Antibody variants against a DUF722 domain-containing protein

The target is a DUF722 domain-containing protein: MADRIDSILRDYFSGRLELKIKQREYEIRNDRGPTDENIGGGKALNKHNRPVEDMRIRIDEDGYYKKLMKQKEDIERWIATFEPEKQKVVRYYYASKAVTWTKVAQQFHISESTAKSWRVEIKHILATVL

The starting antibody Fv, numbered sequentially along each chain: VH: QVQLQESGPGLVKPSETLSLTCTVSGFSVSDYILHWVRQAPGKGLEWLGVIHKNGRTDYNTPFTSRLTISVDTSKNQFSLKLSSVTAADTAVYYCARSSSLYFDHWGQGTLVTVSS VL: EIVLTQSPDFQSVTPKEKVTITCRASQSGENLLHWYQQKPDQSPKLLIKHASHLHSGIPSRFSGSGSGTDFTLTINSLEAEDAATYYCQQNGLSSSTFGQGTKLEIK

This is the structural model for those sequences.
Amino acid sequence: MADRIDSILRDYFSGRLELKIKQREYEIRNDRGPTDENIGGGKALNKHNRPVEDMRIRIDEDGYYKKLMKQKEDIERWIATFEPEKQKVVRYYYASKAVTWTKVAQQFHISESTAKSWRVEIKHILATVL
Amino acid sequence: QVQLQESGPGLVKPSETLSLTCTVSGFSVSDYILHWVRQAPGKGLEWLGVIHKNGRTDYNTPFTSRLTISVDTSKNQFSLKLSSVTAADTAVYYCARSSSLYFDHWGQGTLVTVSS
Amino acid sequence: EIVLTQSPDFQSVTPKEKVTITCRASQSGENLLHWYQQKPDQSPKLLIKHASHLHSGIPSRFSGSGSGTDFTLTINSLEAEDAATYYCQQNGLSSSTFGQGTKLEIK
């Protein structure tokens, strides 16, 4: 759906997807999972250093981490197929909800109609392949 | 302004390696995804493979053991090598650039004949 | 592994007629479909991208339609210069496939 593709693009270009990846990596490094909370406000007491090799393996094998990394890889691979100027416009527009089509048109010296048509084209492609 | 031009030997002996270069102008090889396509005389178009902006390659299944695509950013060129050729590899070879998953610019093509 | 089958393989047509060429994919997938024109001794030329989007500079008598596995290229009023071979292509991130081609000749 159009809202689904907008959400994917927003998460990627705003930095939220990268933040989710970093947060999951942090959780794994600190042995935190959905059940890592300490009831009653205590702290996790079993943290320890793991060998670097073991820790990288645990992160790379984590199901949620792999899902996030696959999402990132898929988006990056498809975005890379677009013309450089279209990539720049989409990156600029989805970086923040404060960016208007007027700002896009001014930034890239194109009409608002052109910028909107590029977004429609990109969303069509991504809706077909993602 | 955007141009691609294939170059290389027009005749290659069986069992040897076919080597072609595509020289481009009007854009940088590092900004676009680049492909090789061939067409045997009187036949249809056959996609050979692709080199991505990050240097990763993907090859059509029949060619995975024989085909190498590479890029030379300093010369603004990319290349094809096809080893162990036979008469079945006689074709016009095209280089092409893709934008948004369609091939918007093609080279003029170069005929390579594999003959003993 | 997607196979594109075009119909017909060959068609002899009269100028100003409407011409329809079909392309059928063996399966639906994450690939996108495009149409190319190739005249004798020339490189292919992009006509239609993403099934239905006319490429810049292509005459409006050309149009494309379809989705999933069935696609159509239409030439609304054929001109003599449209005598050529037409190819559909399904292109993805790591693979590409062409149809076998449809040759149009002018009567």

Every structure and binding effect here is computed, and none has been checked by experiment.

1. We begin with heavy-chain S99T/L101K and light-chain H50Y. Heavy-chain Ser99 rests against target Glu83, heavy-chain Leu101 against target Trp78 and Thr81, and light-chain His50 against target His124 and Ile125. Predicted binding is much weaker, so the start remains our working design. The variant has no reliable placement on the target. Putting a charge on a hydrophobic contact may be costly, but we cannot separate the three mutations.

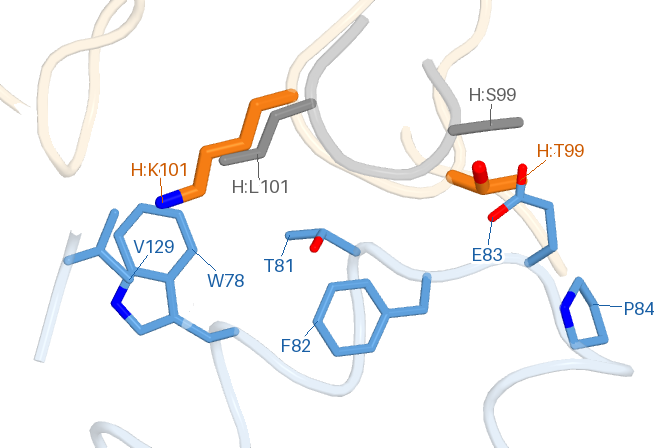
Heavy-chain S99T/L101K is overlaid on the earlier pose near target Trp78, Thr81 and Glu83, with old side chains gray, new ones orange and target residues blue. Dashes in these pictures mark polar contacts in a single prediction; only those that persist from model to model count as bonds in the text.

2. Next comes light-chain N31Y, at an asparagine that only grazes target Thr128. Computed binding goes up sharply, and this becomes the working design. The tyrosine brushes target Thr128 and Val129, while light-chain Glu30 loses its packing against that valine. The ring may help cover a hydrophobic edge, though such light contacts do not explain so large a gain.

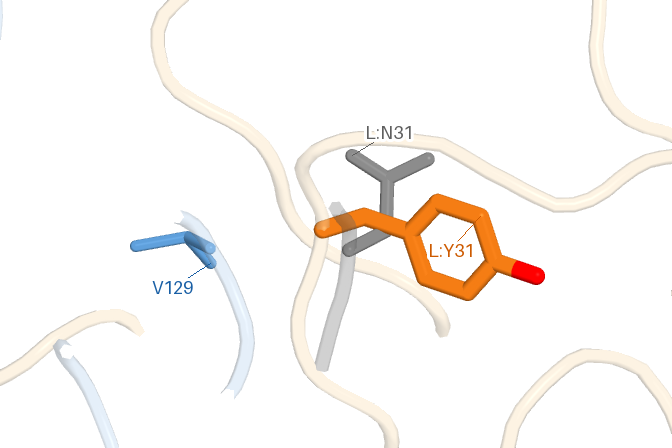
Light-chain N31Y is shown beside target Val129.

3. This trial combines heavy-chain L101F/Y102R with light-chain G92R. The leucine lies against target Trp78 and Thr81, the tyrosine hydrogen-bonds to target Glu83, Lys86 and Glu121, and the glycine has no lasting contact. The result is a large predicted loss. The phenylalanine keeps only target Thr81, and light-chain Arg92 skims target Trp78. Heavy-chain Arg102 forms salt bridges with both glutamates but sits near the positive lysine. Hydrogen bonds from heavy-chain Lys53 and Ser100 and light-chain His50 disappear, suggesting that the combination unsettles the wider interface.

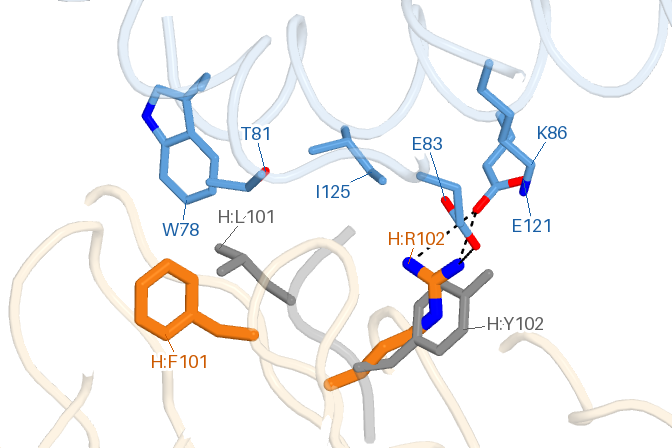
Heavy-chain L101F/Y102R appears with target Trp78, Thr81, Glu83, Lys86 and Glu121.

4. Now consider heavy-chain S100F. The serine shares a backbone hydrogen bond with target Thr81, touches target Phe82 and hydrogen-bonds to target Glu83. Predicted affinity decreases steeply. Phenylalanine retains the backbone bond and reaches further, to target Lys86, Glu121, Ile122 and Ile125, but the bond to the glutamate is gone. Extra contact probably cannot repay covering charged groups with a nonpolar side chain.

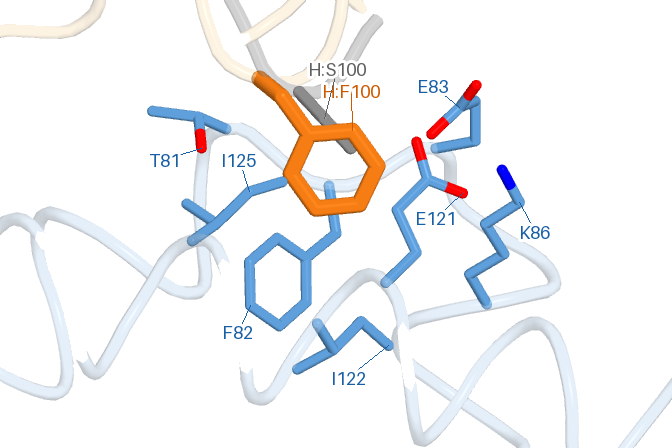
Heavy-chain S100F is drawn among target Thr81, Phe82, Glu83, Glu121 and Ile125.

5. Here we pair heavy-chain D31E/L101F with light-chain E30I. The aspartate sits against target Pro84, the leucine meets target Trp78 and Thr81, and light-chain Glu30 just reaches target Trp78 and Val129. Computed binding goes far down. No dependable pose emerges, so contacts cannot tell us which mutation matters.

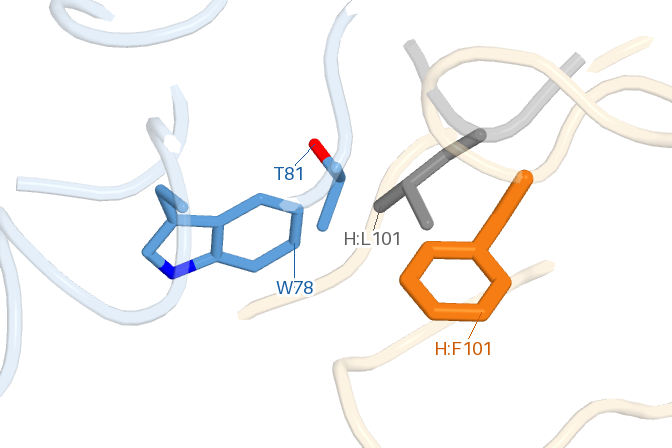
Heavy-chain L101F is shown with target Trp78 and Thr81.

6. Heavy-chain D31L changes only the aspartate that rests on target Pro84. Predicted binding is weaker. Leucine hardly reaches the proline, so the likely cost is looser packing, despite the more hydrophobic side chain.

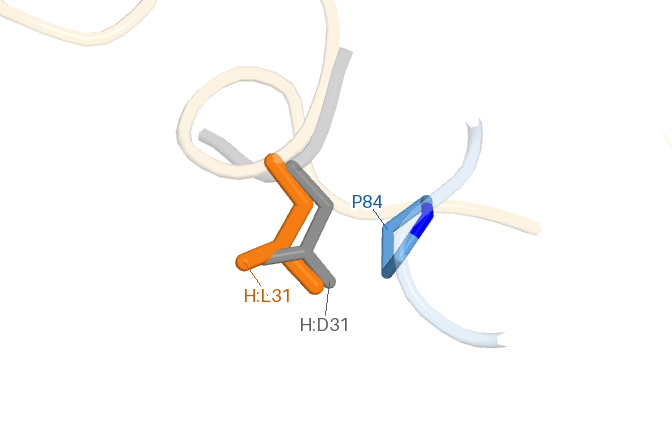
Heavy-chain D31L appears beside target Pro84.

7. With heavy-chain S100L, we return to the serine that contacts target Thr81, Phe82 and Glu83. We see a large predicted loss. Leucine preserves the backbone bond and lies against target Phe82, Glu121 and Ile125, but offers no hydrogen bond to target Glu83. Light-chain His50 also loses its bond to target Glu121. As with phenylalanine, we can infer that a small polar residue suits this spot better.

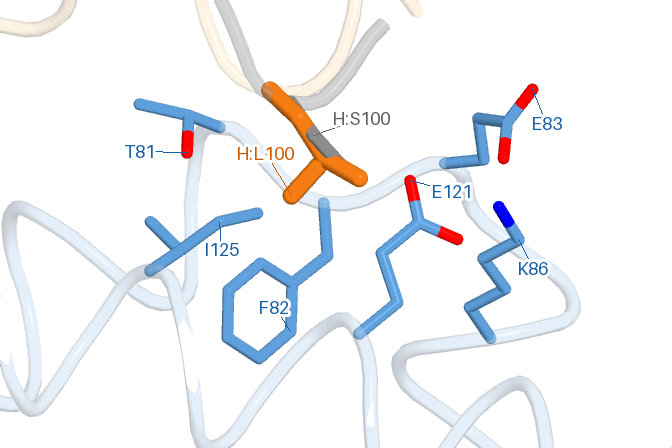
Heavy-chain S100L is drawn with target Phe82, Glu83, Glu121 and Ile125.

8. We now take heavy-chain S100N/Y102Q with light-chain E30Y. The serine bonds to target Thr81 and Glu83, and the tyrosine to target Glu83, Lys86 and Glu121, while light-chain Glu30 grazes target Trp78 and Val129. Predicted affinity decreases. The asparagine keeps the serine's bonds and adds one to target Glu121, and light-chain Tyr30 settles against target Val129. However, the glutamine makes no lasting contact, and light-chain His50 loses its bond to target Glu121. Those missing bonds may outweigh the additions.

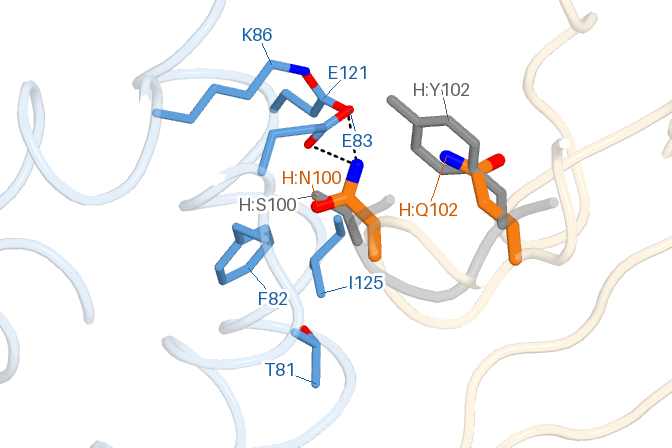
Heavy-chain S100N/Y102Q is shown near target Thr81, Glu83, Lys86 and Glu121.

9. Light-chain H53Y replaces a histidine that leans on target His124. Computed binding is essentially unchanged, and we keep the histidine. Tyrosine makes the same contact, so one ring apparently serves as well as the other.

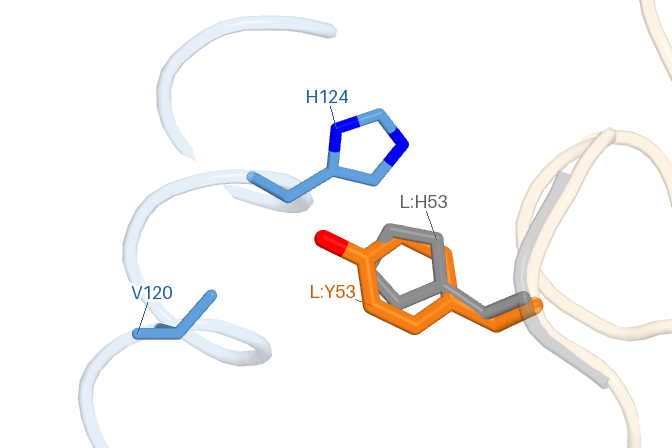
Light-chain H53Y appears with target Val120 and His124.

10. Heavy-chain Y32P alters a tyrosine lying against target Glu83 and Pro84. Predicted binding is far weaker, and the variant's position on the target is uncertain. Proline removes the aromatic surface and constrains the backbone, either of which could disturb this loop's fit.

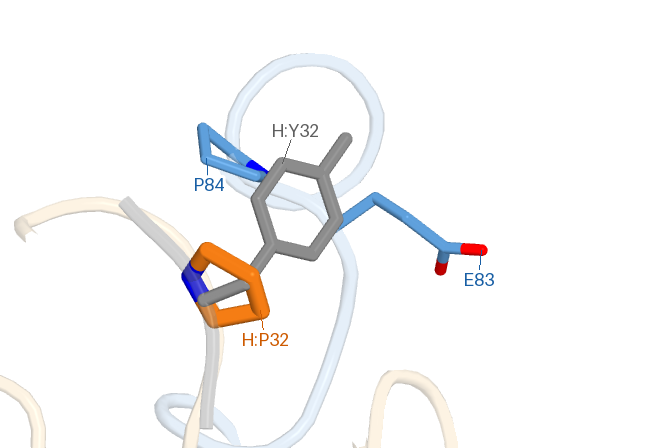
Heavy-chain Y32P is drawn beside target Glu83 and Pro84.

11. This trial joins heavy-chain L101W to light-chain E30A/Y31H. The leucine contacts target Trp78 and Thr81. The glutamate lightly touches target Trp78 and Val129, and the tyrosine skims target Thr128 and Val129. Predicted affinity decreases greatly, leaving no trustworthy pose to inspect. Tryptophan may be too bulky, and removing the tyrosine gained in trial 2 may also contribute.

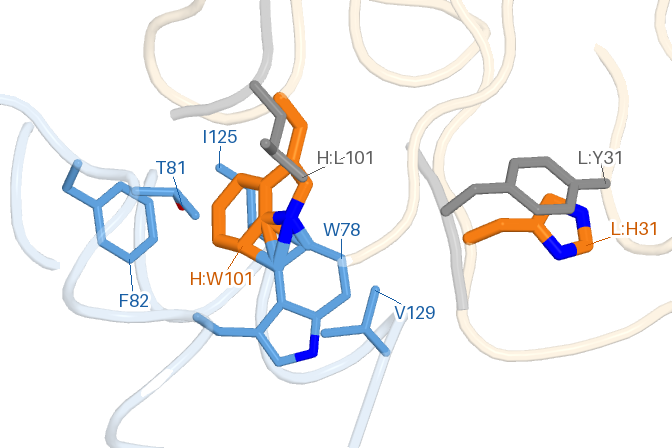
Heavy-chain L101W and light-chain Y31H are shown with target Trp78, Thr81 and Val129.

12. Light-chain G92W changes a glycine that has no persistent contact with the target. Computed binding goes down sharply. The complex cannot be modelled with confidence, but a large side chain may crowd target Trp78, or the loop may need glycine's flexibility.

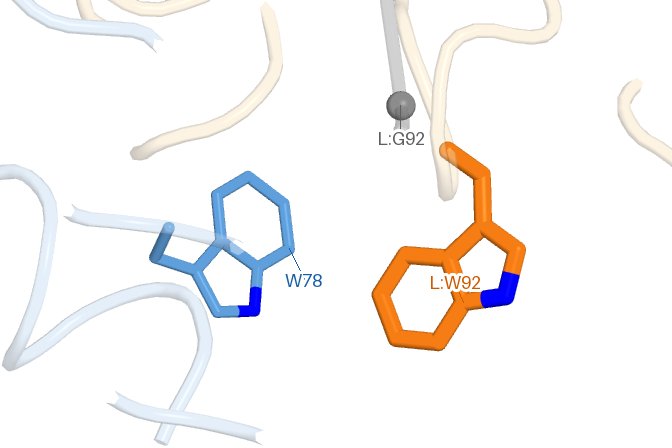
Light-chain G92W is overlaid on the earlier pose beside target Trp78.

13. Light-chain H53I revisits the histidine next to target His124. Predicted affinity holds about level, and the working design stays as it is. Isoleucine maintains the contact, which suggests that a ring is optional here.

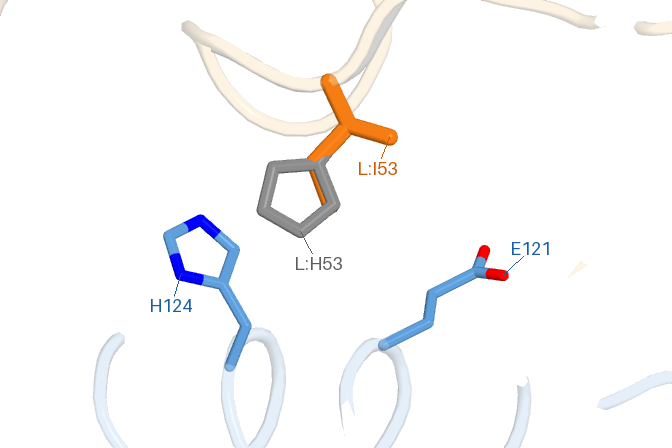
Light-chain H53I appears with target Glu121 and His124.

14. Next we combine heavy-chain S99A/Y102R with light-chain H53T. The serine touches target Glu83, the tyrosine bonds to target Glu83, Lys86 and Glu121, and the histidine meets target His124. Predicted binding is stronger, and all three mutations enter the working design. Alanine still rests on target Glu83, threonine has no steady contact, and light-chain His50 trades its bond to target Glu121 for one to target Thr128. The arginine forms salt bridges with target Glu83 and Glu121, plausibly outweighing repulsion from target Lys86. We cannot credit it alone, though, and the same bridges accompany a predicted loss in trial 3.

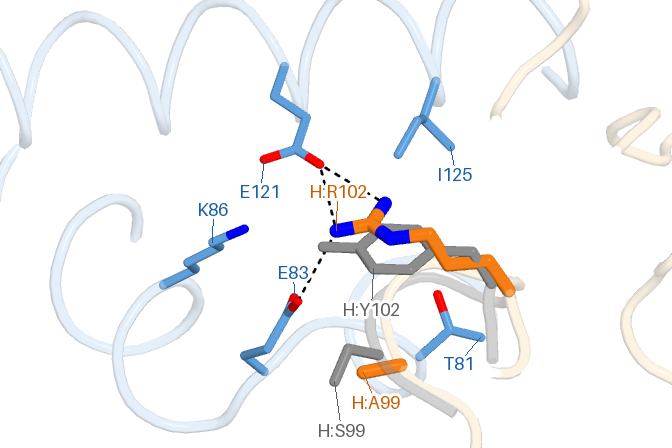
Heavy-chain S99A/Y102R is drawn with target Glu83, Lys86 and Glu121.

15. Heavy-chain A99K replaces the alanine now resting on target Glu83. The predicted loss is large, and no reliable pose is found. Although lysine complements the glutamate's charge, it is probably too long for this position.

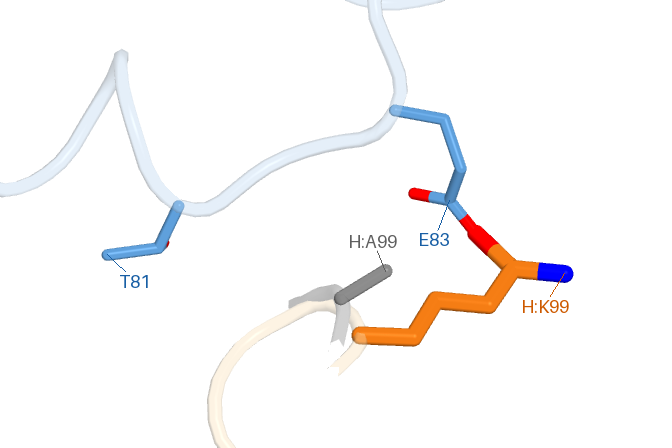
Heavy-chain A99K is shown near target Thr81 and Glu83.

16. Now heavy-chain L101F comes alone, at the leucine against target Trp78 and Thr81. Computed binding goes down a long way. Phenylalanine touches both residues too, while light-chain His50 loses its bond to target Thr128. The contacts explain little, but a larger, rigid ring may fit less well. This mutation could therefore contribute to the predicted losses in trials 3 and 5.

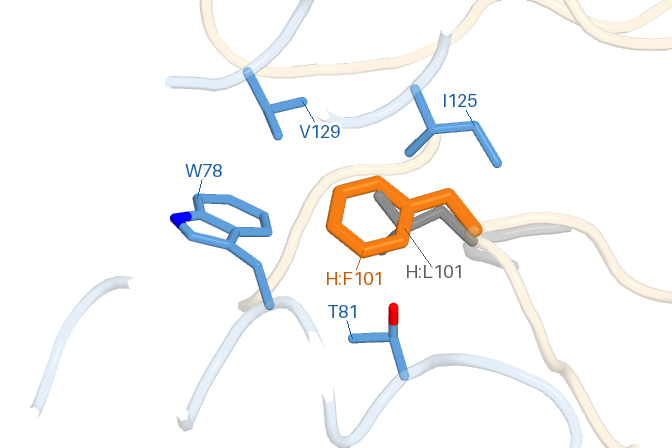
Heavy-chain L101F appears among target Trp78, Thr81, Ile125 and Val129.

17. Here heavy-chain A99N accompanies light-chain E30F/H50N. The alanine contacts target Glu83, and light-chain Glu30 lies against target Trp78 and Val129. The histidine hydrogen-bonds to target His124 and Thr128 and touches target Ile125. Predicted binding is much weaker. Without a dependable pose, crowding at heavy-chain position 99 and loss of the histidine's bonds are only possible explanations.

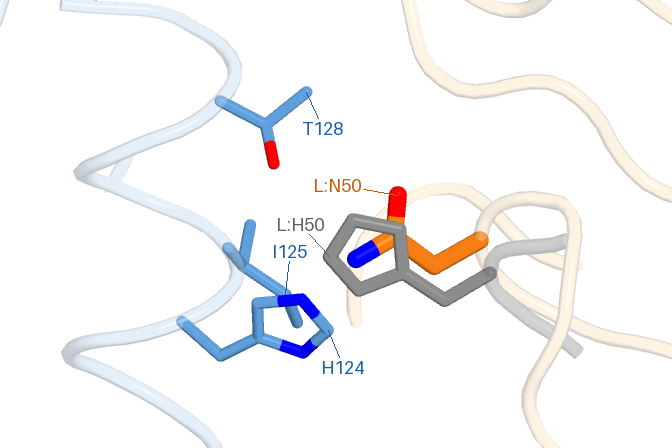
Light-chain H50N is drawn with target His124, Ile125 and Thr128.

The best design overall comes from trial 14 and carries heavy-chain S99A/Y102R and light-chain N31Y/H53T. Its predicted binding is much stronger than the start's, and its interface is modelled with moderate confidence.

Its sequence is: VH: QVQLQESGPGLVKPSETLSLTCTVSGFSVSDYILHWVRQAPGKGLEWLGVIHKNGRTDYNTPFTSRLTISVDTSKNQFSLKLSSVTAADTAVYYCARSASLRFDHWGQGTLVTVSS VL: EIVLTQSPDFQSVTPKEKVTITCRASQSGEYLLHWYQQKPDQSPKLLIKHASTLHSGIPSRFSGSGSGTDFTLTINSLEAEDAATYYCQQNGLSSSTFGQGTKLEIK

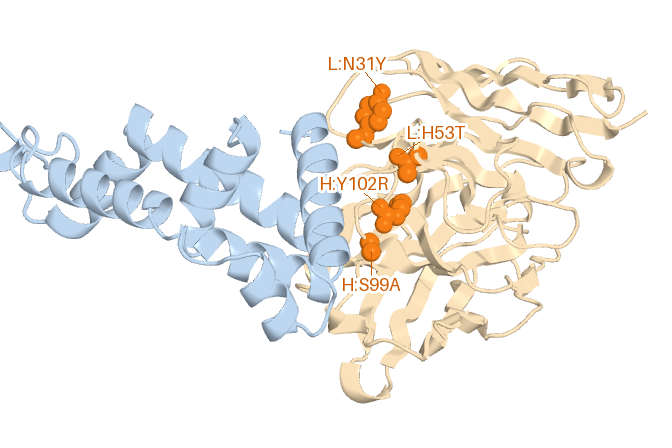
The whole final complex shows the target in pale blue and the binder in pale orange, with side chains that differ from the start as orange spheres.

So what does this target want? The predictions favor a closely fitted heavy-chain CDR3: a small residue at 99, serine at 100 bonding to target Thr81 and Glu83, and leucine at 101 against target Trp78. Heavy-chain position 102 suits a side chain that bonds to both target Glu83 and Glu121, as tyrosine does and as arginine does in the best combination. Nearby, heavy-chain Asp31 and Tyr32 cover target Pro84.

On the light chain, the predictions favor tyrosine at 31, near target Thr128 and Val129, while position 53 is tolerant. Light-chain His50 bonds to target His124 and Thr128 and seems worth keeping, although it is never changed alone. Heavy-chain Ile33 and Lys53 and light-chain Leu32 and Leu93 also carry contacts, but no alternatives are tried.

The predictions argue against large hydrophobic residues at heavy-chain 100, aromatic rings at heavy-chain 101, lysine at heavy-chain 99, proline at heavy-chain 32 and bulk at light-chain 92. Added contact or an opposite charge seems useful only where the side chain fits and the target's polar groups keep their partners.